Designing a minibinder against a TfoX C-terminal domain-containing protein

The starting design is a 67-residue, three-helix minibinder that sits with its second and third helices against a TfoX C-terminal domain-containing protein from Sphaerotilaceae. All the structures and binding outcomes here are computed, not measured.

Target sequence: MHSDVVSAGWQGLGPRSREQLAAIGIDTPDRLRSCDAFDAYARIKARWPGASRNLVYALLGAQEGRDWRDIARERRTEVLLRLDAMGLAPR

Starting binder: MTVDEIIELMEKAYAEGDYEKMENIADIYYYLMKRLGLIKLTEEEEKRFLDVGIDLQAKRQKELDAQ

Predicted structure:
């Protein structure tokens, strides 16, 4: 039974991602729903340089109730352009 | 450069445990296709490329969550 790790509002966010989010103060469903996914990723990336850009897709997915894989396919250009504008895209 | 060559680069980086490199390859070549127009892939080739990258990232995330 793995239902404990698939909580309402945290869809697609595993234990490690939830720990990182909690460390930056995003530790309730309301805070997750209201946060800026790109700002949250930027803060996590600054603190853990190995953070995956997948976290952006997972955050958007959790906020919208969608599978992060669908976000990664359908909104990839938008996400990468936004990250590039923030100086967080790969070189 | 062909889609098969790009996929091989991603898979090799994953096999070597260089997950940042794998992710960077996926995103840099996506930029070259979509923003810069320097690599032309068919719709089917683009789907293959995206699916491989997504599947590798999902596999890596599952490994991390199991630790």
């Amino acid at each position: 039974m793995h239902s404990d790790v698939v909580s309402a509002g945290w869809q697609g966010l595993g234990p490690r991602s939830r720990e990182q989010l909690a460390a930056i103060g995003i530790d309730t469903p309301d805070r997750l729903r209201s946060c800026d996914a790109f700002d949250a990723y930027a803060r996590i990336k600054a603190r853990w340089p190995g953070a995956s850009r997948n976290l952006v897709y997972a955050l958007l997915g959790a906020q919208e109730g969608r599978d992060w894989r669908d976000i990664a396919r359908e909104r990839r250009t938008e996400v990468l352009l936004r990250l590039d504008a923030m100086g967080l895209a790969p070189r | 450069m062909t889609v098969d060559e790009i996929i091989e680069l991603m898979e090799k980086a994953y096999a070597e445990g260089d997950y940042e490199k794998m992710e960077n390859i996926a995103d840099i070549y996506y930029y070259l296709m979509k923003r810069l127009g320097l690599i032309k892939l068919t719709e089917e080739e683009e789907k293959r490329f995206l699916d491989v990258g997504i599947d590798l990232q999902a596999k890596r995330q599952k490994e991390l969550d199991a630790q």

On binder helix 2, E23, N24 and D27 gather around target R53, with D27 also pairing with target R76. Binder Y30, Y31 and R35 cover target T77, L80 and L81. On helix 3, binder D51 forms a salt bridge with target R73, binder I54 nestles among target W68, R69, A72 and R73, and the end of the helix reaches target P15 and R16. Each design is made by substitution in the best binder so far, called the parent sequence.

If K to R at position 34 and D to G at position 51 are made together, the binder is predicted to bind the target worse. Binder K34 only grazes target T77, and arginine finds no lasting contact. Glycine at 51 gives up the salt bridge to target R73 and tends to destabilize helices. That is a plausible cost, though the two substitutions are not tested separately.

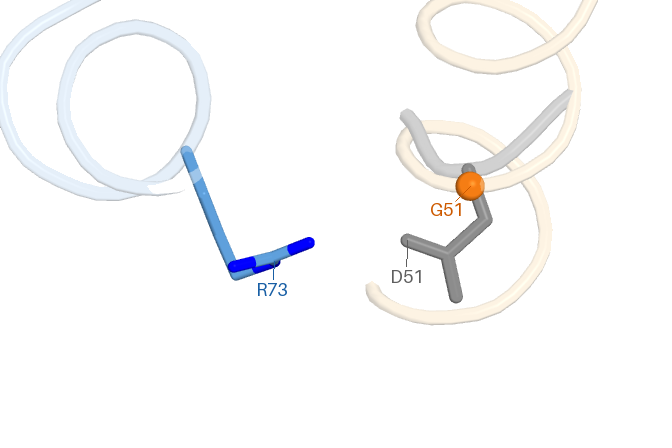
D to G at position 51 beside target R73, with the old side chain in gray, the new one in orange and the target in blue. These views use one predicted model apiece and draw its polar contacts as dashes; the text counts only contacts that most of the models share.

The variant with L to Y at position 64 is expected to be less able to bind the target. Leucine rests against target R16. Tyrosine keeps that packing and adds hydrogen bonds to target R16 and Q20, while binder Q57 loses its packing against target N54. The new bonds may be worth little near the helix end, where water can compete for them.

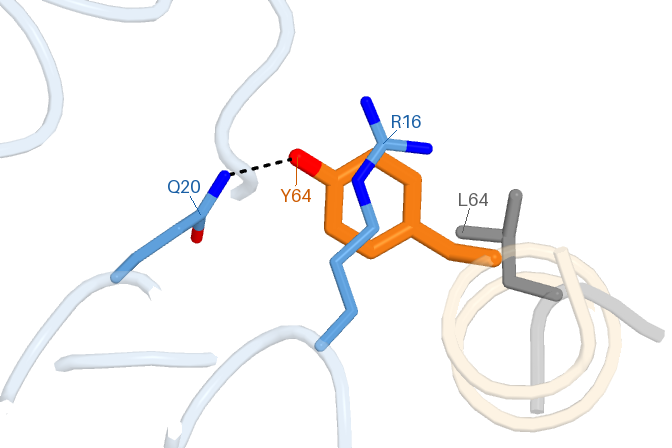
L to Y at position 64, with target R16 and Q20.

If R to A at position 35 and D to Y at position 51 are tested together, the design is predicted to come out far behind the parent sequence. The old residues pack against target L81 and pair with target R73, respectively. The variant cannot be placed on the target reliably, so its contacts are unknown and either substitution could be responsible.

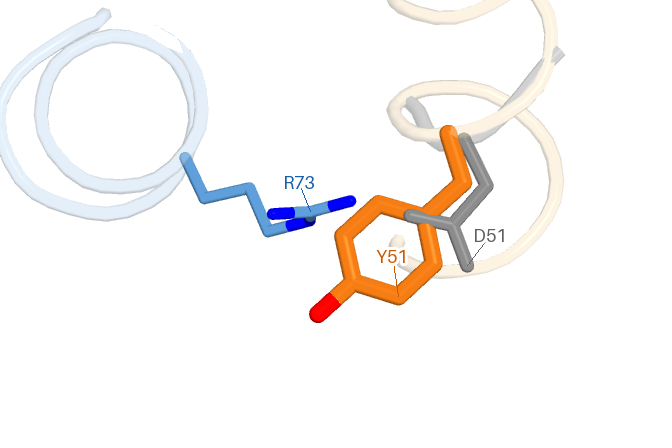
D to Y at position 51 near target R73, with the variant laid onto the pose of the parent sequence.

With A to F at position 26, the binder is predicted to bind better. Alanine has no stable contact, whereas phenylalanine reaches target R76. An aromatic ring suits arginine's flat, charged head and hydrocarbon stem, and binder Q57 gains a hydrogen bond to the same residue. These gains apparently outweigh the loss of binder E23's salt bridge to target R53, binder Y31's hydrogen bond to the target L80 backbone and binder L50's packing against target R76. This design becomes the parent sequence.

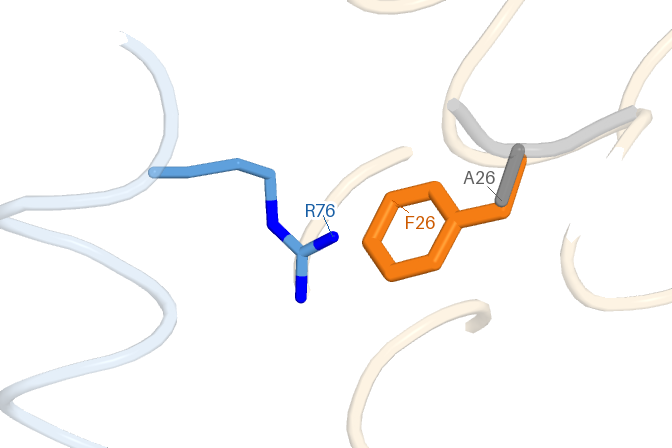
A to F at position 26, with target R76.

Changing A to E at position 58 is expected to leave the binder better able to bind. Glutamate still lies against target W68, as alanine does, and adds a salt bridge to target R69, which probably explains the gain. Further along the helix, binder D65 picks up a hydrogen bond to the target R16 backbone as binder L64 loses its packing on that residue. E58 is carried forward with F26.

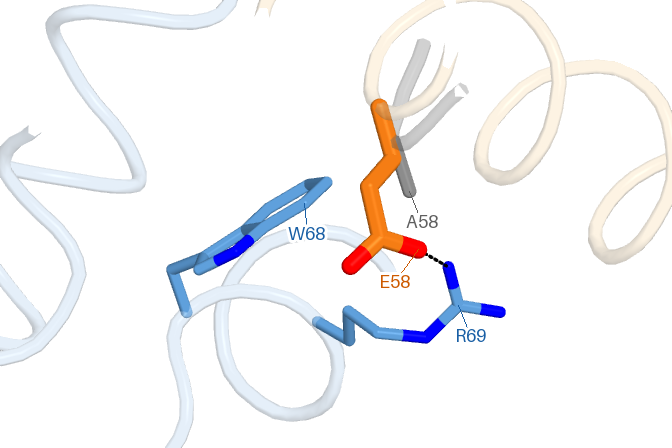
A to E at position 58, with target W68 and R69.

If E to K at position 58 is tested, it is expected to fall far behind the parent sequence. Lysine preserves the contact with target W68 but puts a positive charge beside target R69, presumably turning attraction into repulsion. A salt bridge from binder D55 to that arginine also disappears, as does the bond from binder D65 to the target R16 backbone.

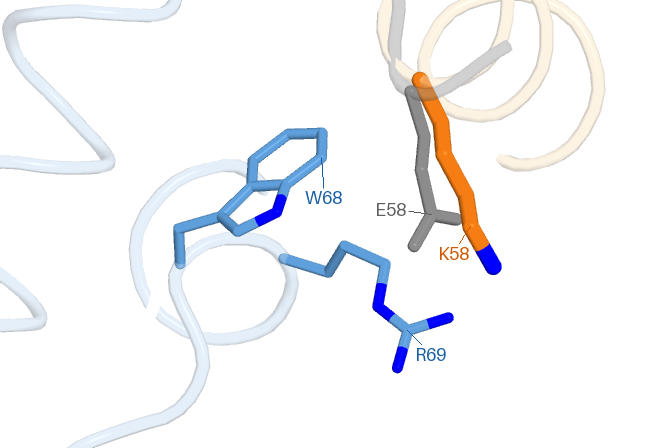
E to K at position 58, with target W68 and R69.

If D to Q at position 51 and E to L at position 58 are both made, predicted binding is much worse. The acids that pair with target R73 and R69 are gone, and no trustworthy bound arrangement emerges. Helix 3 likely needs negative charge opposite these arginines, although this design cannot divide the cost between the two positions.

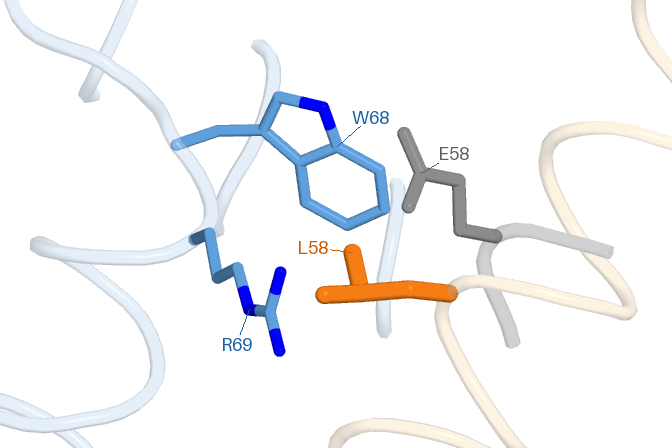
E to L at position 58, with target W68 and R69.

The variant with L to E at position 38 is predicted to be about as able to bind as the parent sequence. This position is in a binder loop, and neither side chain holds a contact with the target, which may be why the added charge matters so little. The parent sequence keeps leucine.

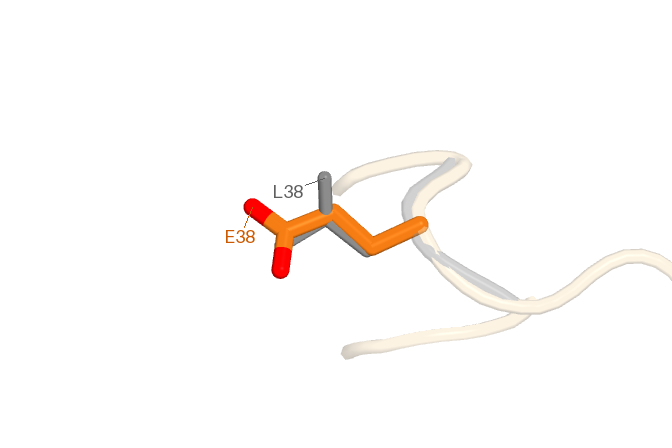
L to E at position 38, with no target residue close enough to draw.

A design with E to M at position 58 is predicted to finish far behind the parent sequence. Methionine packs against target W68 and R69 but cannot form the salt bridge. Other contacts shift both ways: binder E23, for example, regains its salt bridge to target R53, while binder I28 leaves target P90. Since alanine, lysine and methionine all touch W68 and all trail glutamate, the negative charge appears to be what counts.

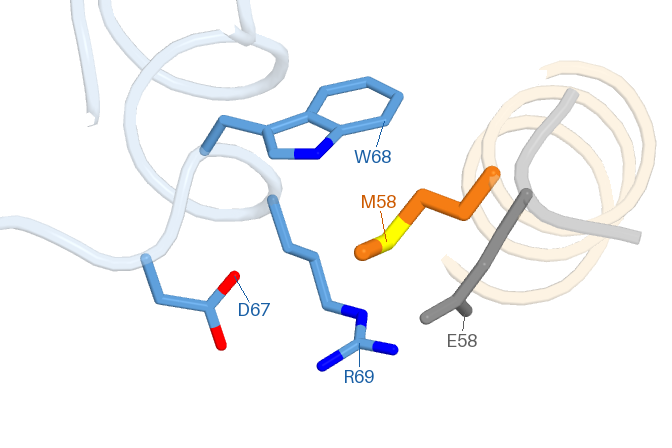
E to M at position 58, with target D67, W68 and R69.

With D to I at position 27 and Q to N at position 57, the binder is expected to bind far worse. Isoleucine packs against target R53 and L80 but forfeits aspartate's salt bridges to target R53 and R76. Asparagine hydrogen-bonds to target N54 and loses glutamine's bond to target R76. Depriving these arginines of polar partners is the likely problem, and both substitutions may contribute.

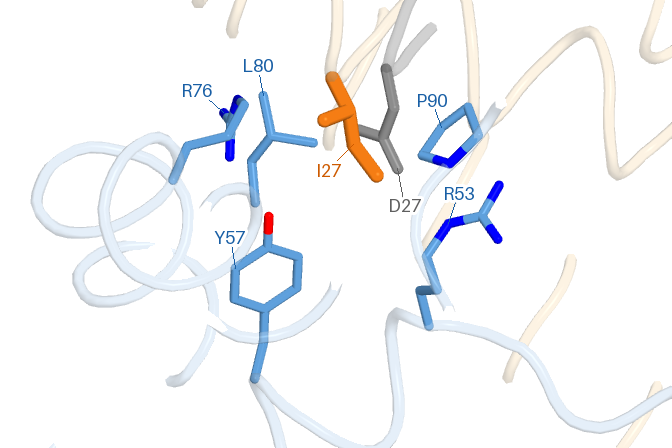
D to I at position 27, with target R53, Y57, R76, L80 and P90.

Changing Q to L at position 57 is expected to leave the binder roughly as able to bind. Leucine keeps the packing against target N54 and drops the hydrogen bond to target R76, while binder E23 recovers its salt bridge to target R53. Either the lost bond is dispensable or the rearrangement compensates for it. Q57 stays in the parent sequence.

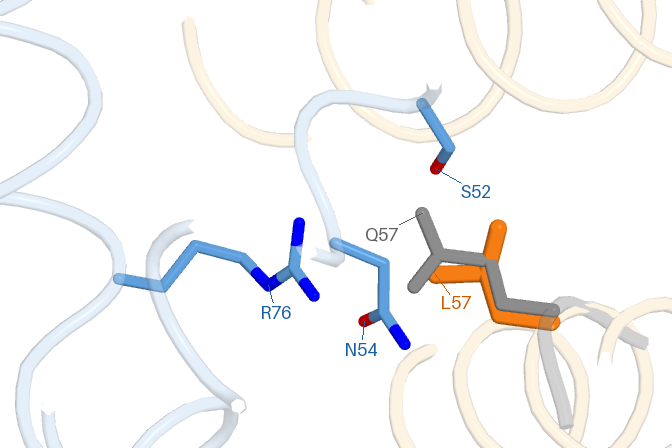
Q to L at position 57, with target S52, N54 and R76.

If N to A at position 24 and Q to R at position 57 are tested together, the prediction puts the design far behind the parent sequence. Alanine removes a side chain that hydrogen-bonds to target R53 and touches target P90. Arginine brings bulk and positive charge to a position facing target N54 and R76. Either could hurt, but the modelled complex is too uncertain to show what happens.

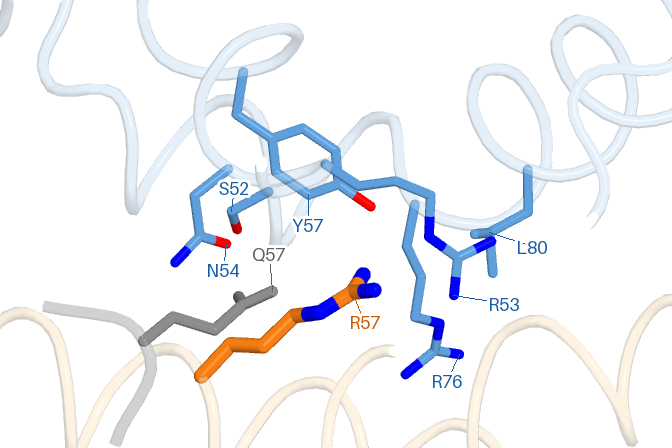
Q to R at position 57, with target residues including R53, N54 and R76.

If Q to F at position 61 is made, the binder is predicted to bind worse. Glutamine only brushes target R16 and S17, whereas phenylalanine settles against target N54, L55 and A58. Over on helix 2, however, binder Y30 loses its hydrogen bonds to target T77 and its packing against target L80. Fitting the ring may shift the binder enough to spoil more useful contacts elsewhere.

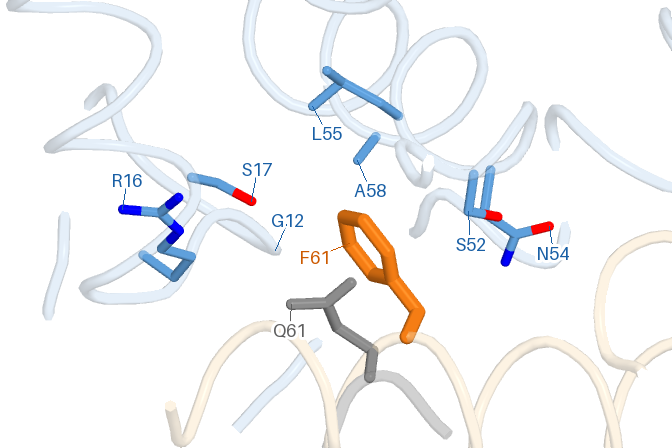
Q to F at position 61, with target residues including R16, S17, N54, L55 and A58.

The variant with E to V at position 23 and L to W at position 50 is expected to be much less able to bind. Binder E23 hydrogen-bonds to target S52 and the R53 backbone, which a valine side chain cannot do. Binder L50 just skims target R73 and R76, where tryptophan might be too bulky. With no dependable placement for the variant, both explanations remain guesses.

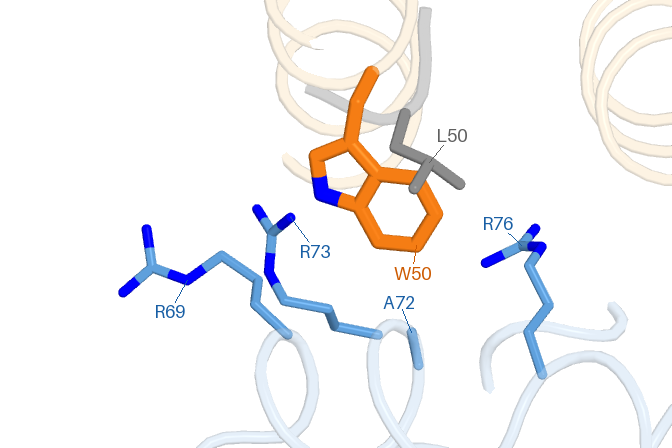
L to W at position 50, with target R69, A72, R73 and R76.

If I to L at position 54 is tested, it is expected to trail the parent sequence. Leucine retains the packing against target W68, R69 and R73, and its backbone gains a hydrogen bond to R69, but it no longer meets target A72. Binder Y30 and Q57 also lose hydrogen bonds to the target T77 backbone and target R76, respectively. The two side chains are the same size, so this site seems to prefer isoleucine's branching.

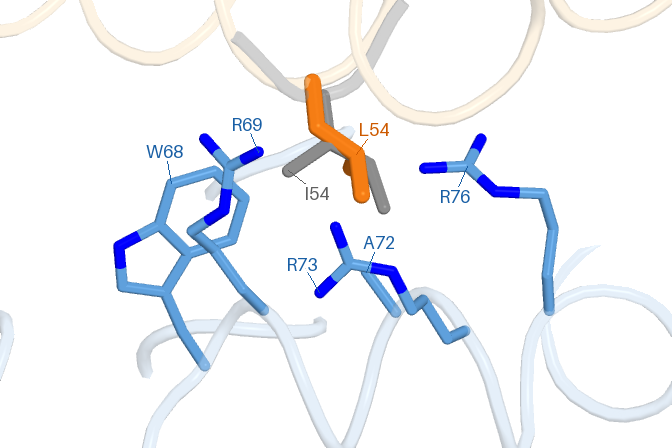
I to L at position 54, with target W68, R69, A72, R73 and R76.

With D to F at position 65, predicted binding is worse. Both side chains lie against target G14 and P15, but only aspartate hydrogen-bonds to the target R16 backbone. Exposed backbone amides at the start of a helix are good partners for a carboxylate, which may be why a ring is a poor replacement here.

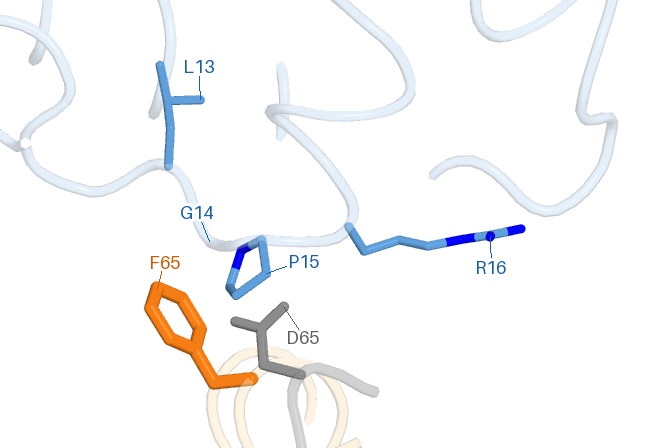
D to F at position 65, with target L13, G14, P15 and R16.

Combining Y to L at position 31 with T to S at position 42 is predicted to leave the binder better able to bind. In the parent sequence, Y31 makes only glancing contact with target L81, while leucine packs against target L80, a natural hydrophobic match. Position 42, in a loop, has no lasting target contact either way. The new packing could explain the gain, but neither substitution is tested alone. Both are carried forward.

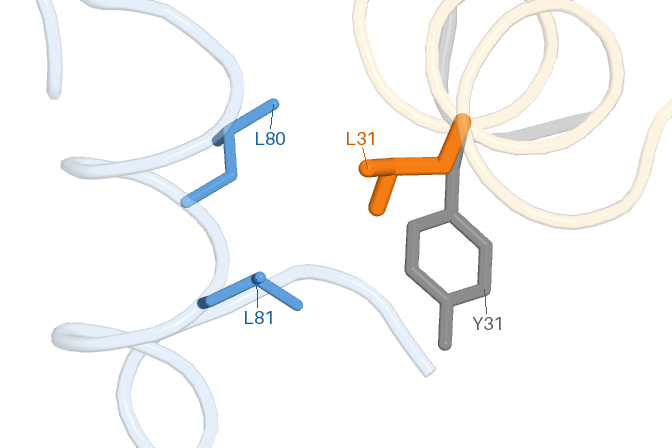
Y to L at position 31, with target L80 and L81.

If D to E at position 4 is tested, it is expected to come out about level with the parent sequence. The substitution preserves the charge at a helix 1 position where neither residue engages the target, so there is little apparent reason for a difference. It is not kept.

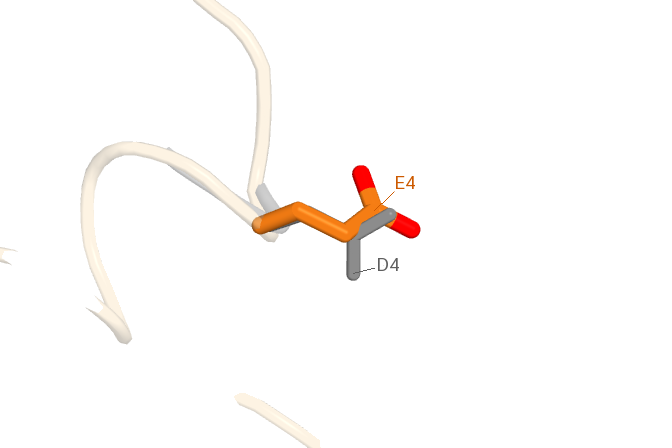
D to E at position 4, with no target residue near enough to show.

The best design overall carries A to F at position 26, Y to L at position 31, T to S at position 42 and A to E at position 58. It is predicted to bind far better than the starting design, and its interface is modelled with confidence.

Final binder: MTVDEIIELMEKAYAEGDYEKMENIFDIYYLLMKRLGLIKLSEEEEKRFLDVGIDLQEKRQKELDAQ

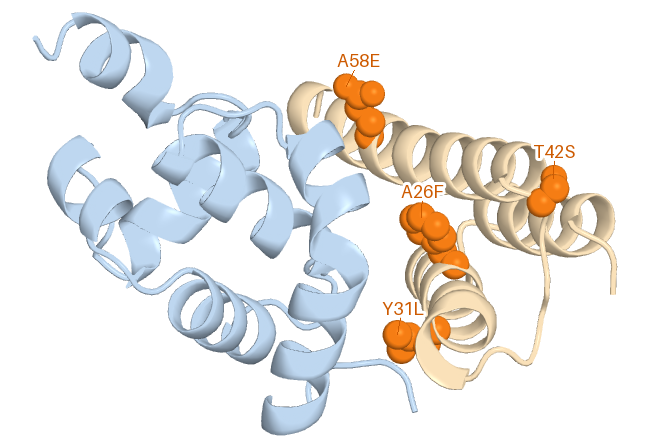
The whole final complex, with the target in pale blue, the binder in pale orange and the side chains that differ from the start as orange spheres.

The predictions favor a binder that meets this target's arginines with well-placed acids and surrounds them with close packing. The clearest case is binder E58 against target R69, which binder D55 also engages. Binder D27, between target R53 and R76, and binder D51, opposite target R73, look worth keeping too, as do binder E23 and N24 around target S52 and R53, though the evidence for these comes from paired substitutions. At position 65, the preference is for aspartate, which can bond to the target R16 backbone.

For packing, the predictions favor an aromatic ring at binder position 26 against target R76 and isoleucine at 54 beside target W68 and A72. Binder Y30 supplies both packing and hydrogen bonds at target T77, and leucine at 31 appears to suit target L80. Position 57 accepts glutamine or leucine, while positions 4 and 38 tolerate glutamate. The substitutions to avoid are those that remove interface acids, place positive charge beside the target's arginines, or put large aromatic residues at binder positions 61, 64 and 65.